# A minibinder for a Brevibacterium Htaa domain

The target was an Htaa domain-containing protein from Brevibacterium.

Target sequence: MTTLTLHSRRTGIPARYEITGAGFPATRIGSRTLRRGGEIDIDGARFALTSGSFGTAYTLRPAAHANAPDGSAQPVATAERTGTTGWTIAAGDRDYRLAPAPDSRDLELRDGDGALCGRIGRTGWSSRVIGAEFDGLDRPLAVFVLCLGLATGQRRRRTVTVAGG

Starting binder: SREELEALYEEYKDRFDEYGVSLFFLDGDIEFNEVDEEAAARNPDIVERLKQEVAERYREIKNR

Here is the predicted structure of the unmutated complex.
């Protein structure tokens, strides 16, 4: 089992994120890419991140496969938001759930058997620096999961029920 | 309609992002997550006004 440790530093207005980890080049992602999708370089390879309707779906694909006409190219991962319980993630034949921890503001990543295989959270007082640890994830998948955490946020969530008028 | 909700979401998502807030439309709910709490705190009156605006327009669409 290999533990991958990542850090994300948010700077600028609009926000820019620099994701670093031992042994691979920094991955740089703008807020626009997190919200609308775009291309990102991860570990020397180019990927396409796409964002679905309402901010509730994401897909990461190798950029060379983005033009596949029948959609037969395998994505690195897909993710869908599941109510207030977080994200369901599929990567090949593996499944994951990214969800808030019960007693902290961290996000926990669990596999299909429910085993904890990752955590995303603040490493200090500032929300500008987020740390993550993942067990058994390769680098593109780890960066994708961290991007979900960045898009979701770590400190506050406010929900407005709109059905009752 | 779904098309009206998609248009509403697209209209507001970038406005909230400018203030460090992520917008999500869920089934019957709107989530406002302050991913950059310092940015959101700089303009609390604007952020609250935007939340009220999008909630009202969402209700109008759902009530048609």
């Amino acid at each position: 089992m290999t533990t991958l440790t990542l850090h994300s530093r948010r700077t600028g207005i609009p926000a820019r994120y620099e994701i670093t980890g031992a042994g691979f080049p920094a991955t740089r992602i703008g807020s626009r890419t997190l919200r609308r999708g775009g291309e990102i370089d991860i570990d020397g390879a180019r990927f396409a991140l796409t964002s679905g309707s309402f901010g509730t779906a994401y897909t990461l694909r190798p950029a060379a496969h983005a033009n596949a006409p029948d959609g037969s190219a395998q994505p690195v991962a897909t993710a869908e938001r599941t109510g207030t319980t977080g994200w369901t993630i599929a990567a090949g034949d593996r499944d994951y759930r990214l969800a808030p921890a019960p007693d902290s503001r961290d996000l926990e990543l669990r596999d299909g058997d429910g085993a904890l295989c990752g955590r995303i959270g603040r490493t200090g007082w500032s929300s500008r620096v987020i740390g993550a640890e993942f067990d058994g994830l390769d680098r593109p998948l780890a960066v994708f999961v961290l991007c979900l955490g960045l898009a979701t946020g770590q400190r506050r969530r406010r929900t407005v029920t709109v059905a009752g008028g | 309609s779904r098309e009206e909700l998609e248009a509403l979401y697209e209209e507001y998502k970038d406005r909230f992002d400018e203030y460090g807030v992520s917008l999500f439309f869920l089934d019957g709910d709107i989530e406002f997550n302050e991913v950059d709490e310092e940015a959101a705190a700089r303009n609390p009156d604007i952020v609250e006004r935007l939340k009220q605006e999008v909630a009202e327009r969402y209700r109008e669409i759902k009530n048609r």

All structures and changes in binding described here were computed, and none was measured.

## Strand 2 and the flanking helices

Under the mutations G28S, F32Q and N33D, predicted binding was severely impaired. In the parent, the best design so far, loop residue G28 and strand residue F32 made backbone hydrogen bonds to target V162 and R158, while N33 bonded to target T152. The variant could not be placed reliably, and no single mutation could be blamed.

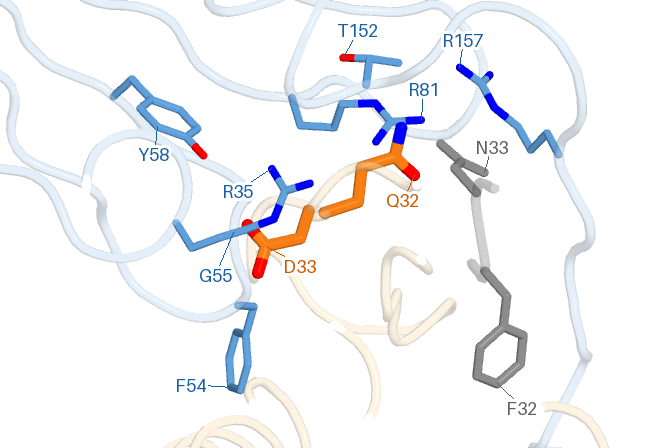
N33D and F32Q, overlaid on the parent's pose near target T152 and R157, with old side chains gray, new ones orange and target residues blue. Throughout, dashed lines are the polar contacts of just the one model drawn; the description keeps to bonds found in a majority of the models.

With A39E in place, predicted binding rose. The alanine, in helix 2, had no lasting contact, whereas the glutamate formed a salt bridge with target R128. Binder D36 also came to rest against that arginine, although some nearby contacts were lost. An added negative charge probably suited this basic patch. This variant became the parent.

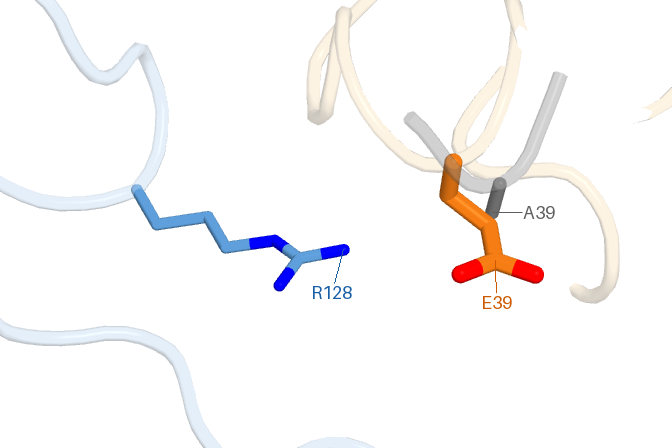
A39E beside target R128.

The R2F variant was dropped, being predicted to bind far worse. R2, in helix 1, only grazed target S53 and F54. A new ring might have been expected to stack there, but no dependable binding arrangement emerged, and the arginine's faint contacts did not explain why.

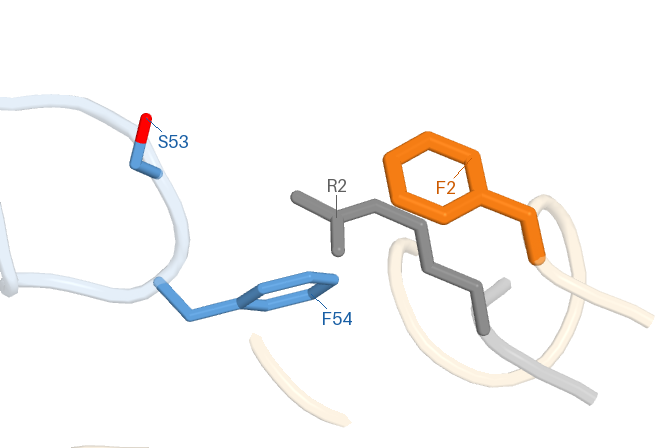
R2F beside target S53 and F54.

## Position 17 and helix 2

For the variant with D17I, D29E and E48R, computed binding was much weaker than the parent's. D17, in helix 1, had formed a salt bridge with target R35, which isoleucine cannot do. D29 had scarcely met the target, and E48 had no steady contact. The lost charge pair was a plausible cause, but the complex was too uncertain to confirm it.

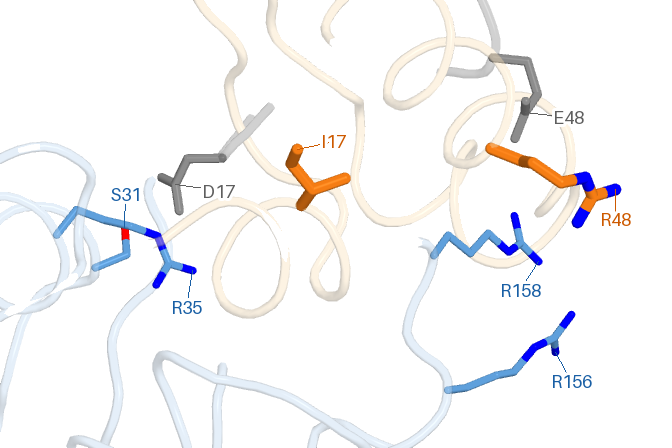
D17I and E48R, overlaid on the parent's pose, with target S31, R35, R156 and R158.

Combining D17W with L26Q gave a predicted loss relative to the parent. The tryptophan lay against target S31, L34, R35 and A151 but gave up the salt bridge. In strand 1, Q26 kept the leucine's neighbours and added a hydrogen bond to the backbone of target R81. Broader packing may have been a poor exchange for charge pairing, though neither mutation was tested alone.

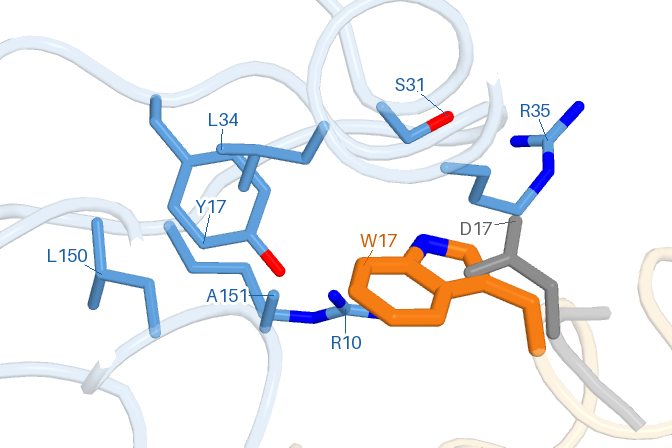
D17W among target S31, L34, R35 and A151.

According to the model, P44A with I46E likely enhanced binding. Neither helix 2 position held a contact before or after. Elsewhere, binder F24 gained packing on target A151, and binder E38 lost touch with target S126. Any benefit was presumably indirect, perhaps through the helix's shape or the binder's more negative charge. Both mutations were carried forward.

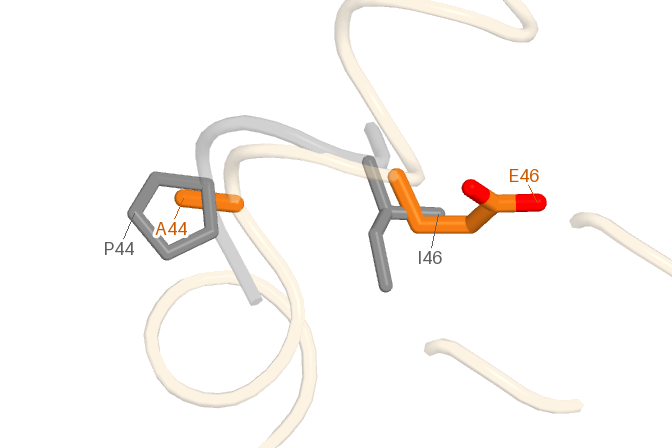
P44A and I46E, with no target residue near enough to draw.

Under D29I, V35K and E37K, modelled binding was badly impaired. E37, in helix 2, had formed salt bridges with target R105, R122 and R156, so a lysine there would face like charges. D29 had hydrogen-bonded to target T161, and V35 had only brushed the surface. Repulsion was a reasonable suspect, but the variant found no convincing placement.

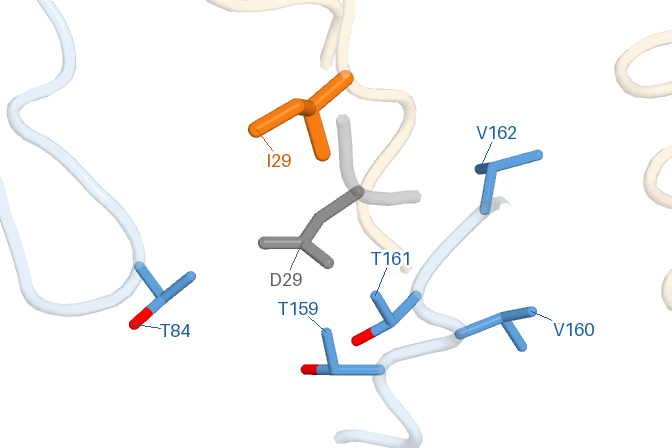
D29I, overlaid on the parent's pose, near target T159, T161 and V162.

With Q52R in place, predicted binding stayed about level. Neither side chain at this helix 2 position engaged the target, which may be why the extra positive charge was tolerated. The parent was retained.

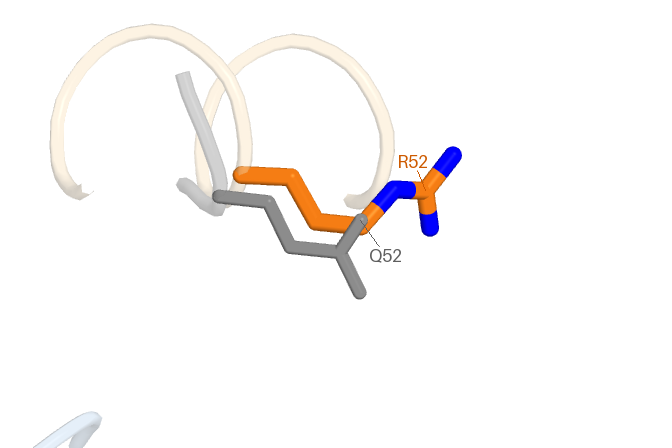
Q52R, with no target residue within drawing range.

## Helix 1 and the binder's strands

The variant carrying R2M, G28S and E38R was discarded, with far poorer predicted binding. In the parent, R2 rested on target F54, G28 bonded to the backbone of target V162, and E38 formed a salt bridge with target R128. The last mutation would have set arginine against arginine, though without a trustworthy complex its share of the loss was unknown.

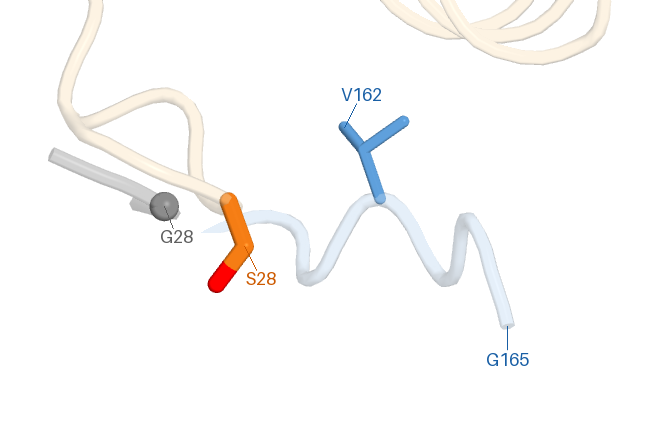
G28S near target V162 and G165.

For F16L, computed binding was on par with the parent's. Neither residue at this helix 1 position held a target contact. Some contacts elsewhere lapsed, including that of binder F32 with target V160, at no evident cost. The mutation was not adopted.

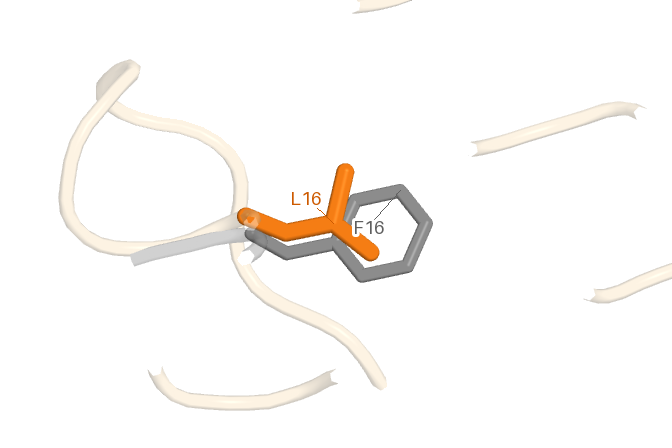
F16L, with no target residue close enough to show.

D29T, E31Q and E39R together produced a large predicted loss. In strand 2, T29 still lay on target T159 but no longer hydrogen-bonded to target T161, and Q31 reduced a salt bridge with target R81 to a hydrogen bond. R39 abandoned target R128 for target I13. Stripping acids from an arginine-rich interface probably did the damage, consistent with the earlier gain from A39E.

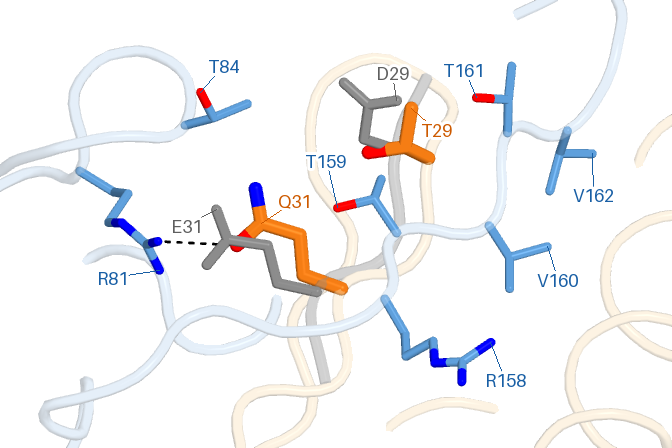
E31Q and D29T near target R81, T159 and T161.

By the model's account, L23V, E39N and R59Q likely diminished binding greatly. L23, in strand 1, had skimmed target F54, and R59, in helix 2, had leaned on target V162. Neutral asparagine could not reproduce the salt bridge from E39 to target R128. That was one possible cause, but the variant's position on the target remained unresolved.

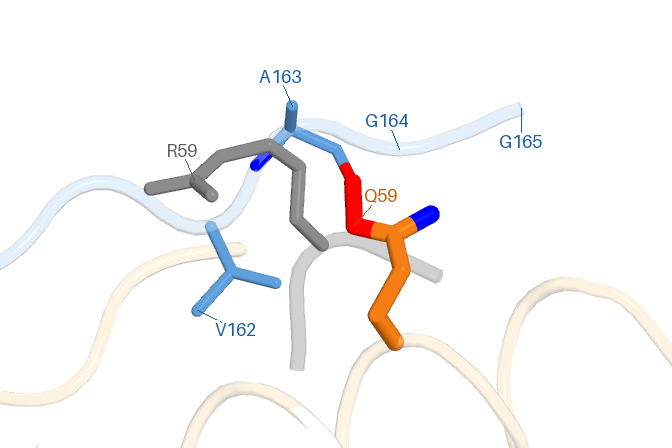
R59Q near target V162, A163, G164 and G165.

Predicted binding under E34G was sharply impaired. The strand 2 glutamate had made only glancing contact with target G153 and Q154, and the glycine actually gained a backbone hydrogen bond to the latter. Binder E6, F24 and D29 lost contacts elsewhere. The local contacts did not account for the loss; glycine may have loosened the strand, or the negative charge may have mattered at a distance.

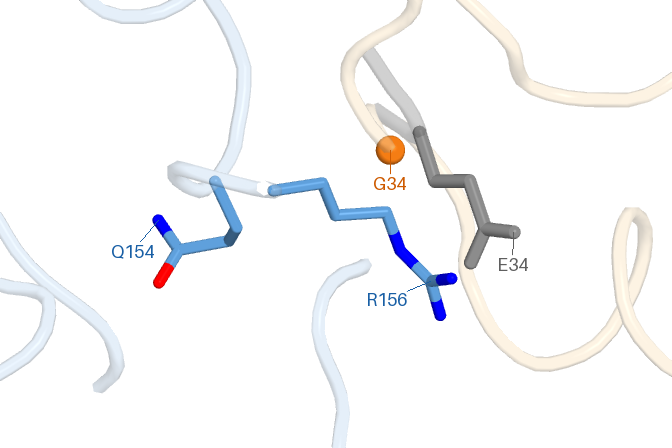
E34G beside target Q154 and R156.

With F25S, F32L and E37V in place, modelled binding fell steeply. S25 kept the backbone bond to target F54, but the backbone partner of position 32 shifted from target R158 to R157. V37 still bonded to target S127 through its backbone, yet lost the salt bridges to target R105, R122 and R156. The missing charge, the slipped strand pairing or the removed rings could each have contributed.

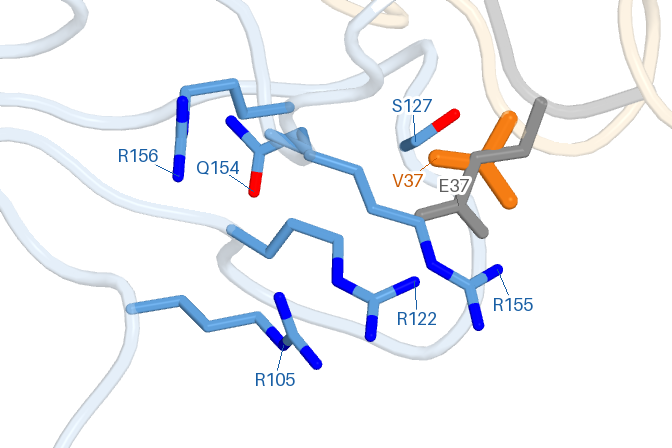
E37V among target R105, R122, S127 and R156.

The variant with F25Y and E31R was set aside, predicted to bind much worse. F25 had packed and backbone-bonded against target F54, and E31 had paired with target R81. An added hydroxyl might have crowded the first site, and a reversed charge might have been repelled at the second. No credible complex was available to tell these apart.

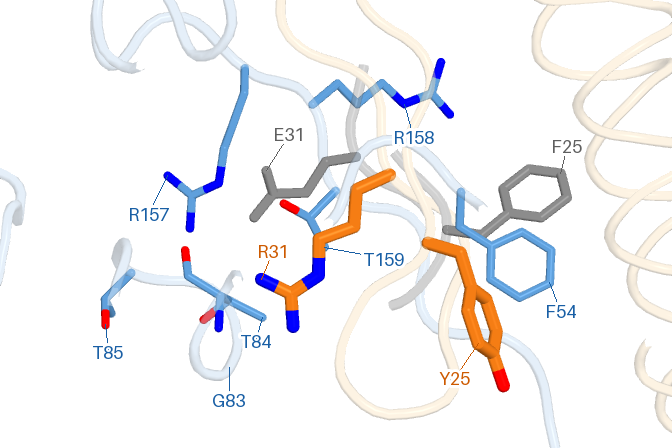
E31R and F25Y, overlaid on the parent's pose, near target F54, T84 and R157.

## The face opposite target R35 and R36

For E3K, K13V and I30Q together, computed binding was stronger than the parent's. K13, in helix 1, had pressed a positive charge against target R36, whereas the neutral valine hardly reached it. Position 3 made no steady contact either way, and Q30 gave up the isoleucine's hold on target V160 and V162. Binder F24 shifted onto target R81 and T84. Relief of repulsion was an attractive explanation, though it was not isolated. All three mutations entered the parent.

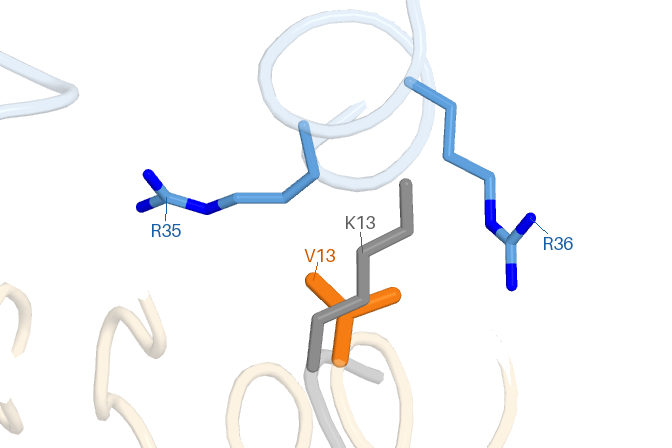
K13V beside target R35 and R36.

Y9R, D17E and V35T resulted in a heavy predicted loss. In helix 1, R9 stayed on target F54 and added a hydrogen bond to its backbone. E17 kept the salt bridge to target R10 but lost the aspartate's bridge to target R35 and hydrogen bond to target S31. T35 no longer sat snugly on target G153. Side-chain length may have mattered at position 17, although the other mutations clouded that reading.

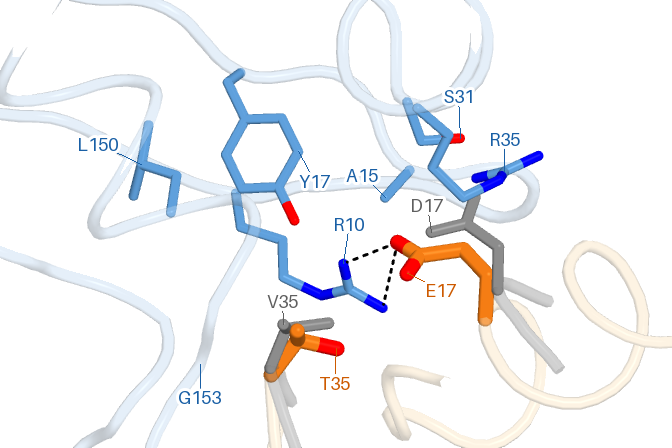
D17E and V35T near target R10, S31, R35 and G153.

The model suggested that D14E had little or no effect on binding. Both acids at this helix 1 position lay against target R32 and R36 and formed salt bridges with them. These flexible arginines apparently accommodated either length. The parent kept its aspartate.

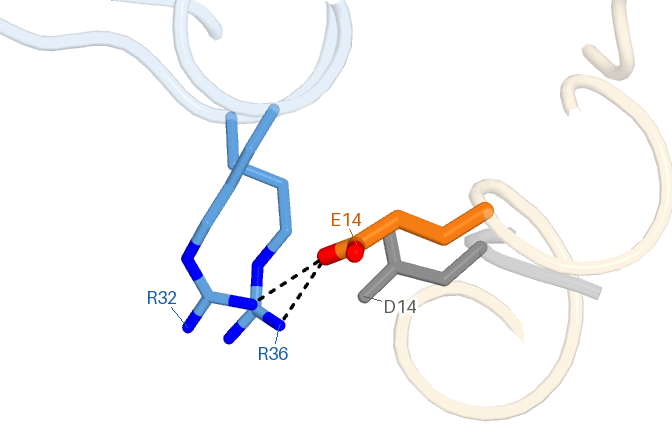
D14E with target R32 and R36.

Under D17Q, D36W and E48Y, predicted binding was greatly impaired. D17 had paired with target R10 and R35, and loop residue D36 with target R10 and R128, while E48 stood clear. No reliable complex was obtained, possibly because neither glutamine nor tryptophan could balance those arginines.

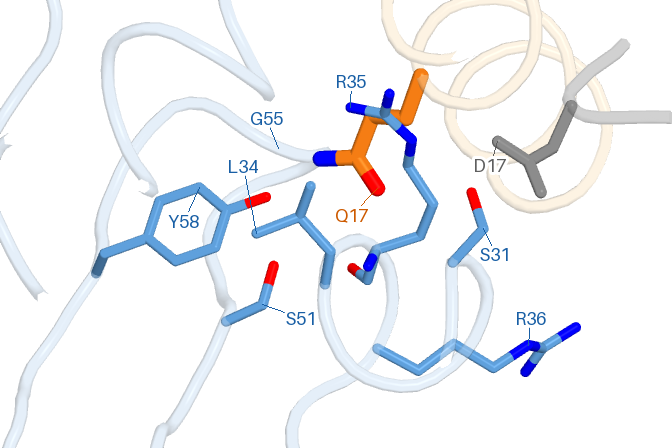
D17Q, overlaid on the parent's pose, near target S31, R35 and R36.

## What the target asks of a binder

The best design carried E3K, K13V, I30Q, A39E, P44A and I46E. It was predicted to bind far better than the starting binder, through a confidently modelled interface.

Final binder: SRKELEALYEEYVDRFDEYGVSLFFLDGDQEFNEVDEEEAARNADEVERLKQEVAERYREIKNR

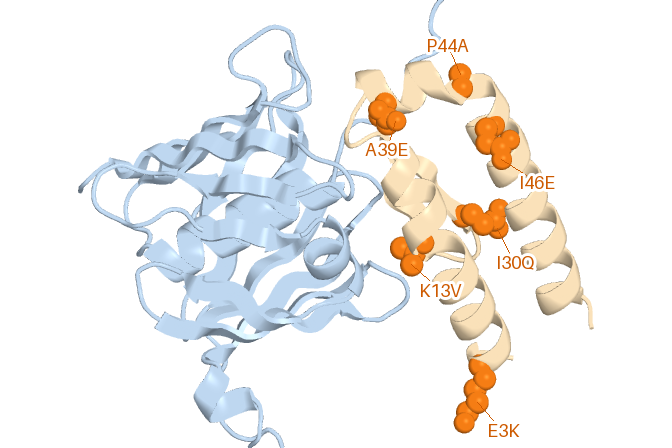
The final complex, with the target pale blue, the binder pale orange and side chains that differ from the start as orange spheres.

Above all, the predictions favored acids facing the target's arginines. Binder E10 and D14 met target R36, with D14 also reaching R32. Binder D17 met target R10 and R35, E37 met target R105 and R122, and D36, E38 and E39 gathered around target R128. Glutamate at 39 was the only individually demonstrated gain. Either acid served at 14, while every variant replacing the aspartate at 17 fared worse, always alongside other mutations.

Packing and hydrogen bonds completed the modelled interface. Binder R2, L5, E6, Y9 and F25 surrounded target F54, and the hydrophobic F24 and L26 lay against target T84. The polar S22 and N33 bonded to the backbone at target A151 and T152. The contacts with target V160 and V162 appeared dispensable.

The predictions argued against phenylalanine at binder position 2 and glycine at 34. Less directly, they disfavored positive charge at 13, 31 and 37 to 39, and the removal of acids already paired with the target's arginines.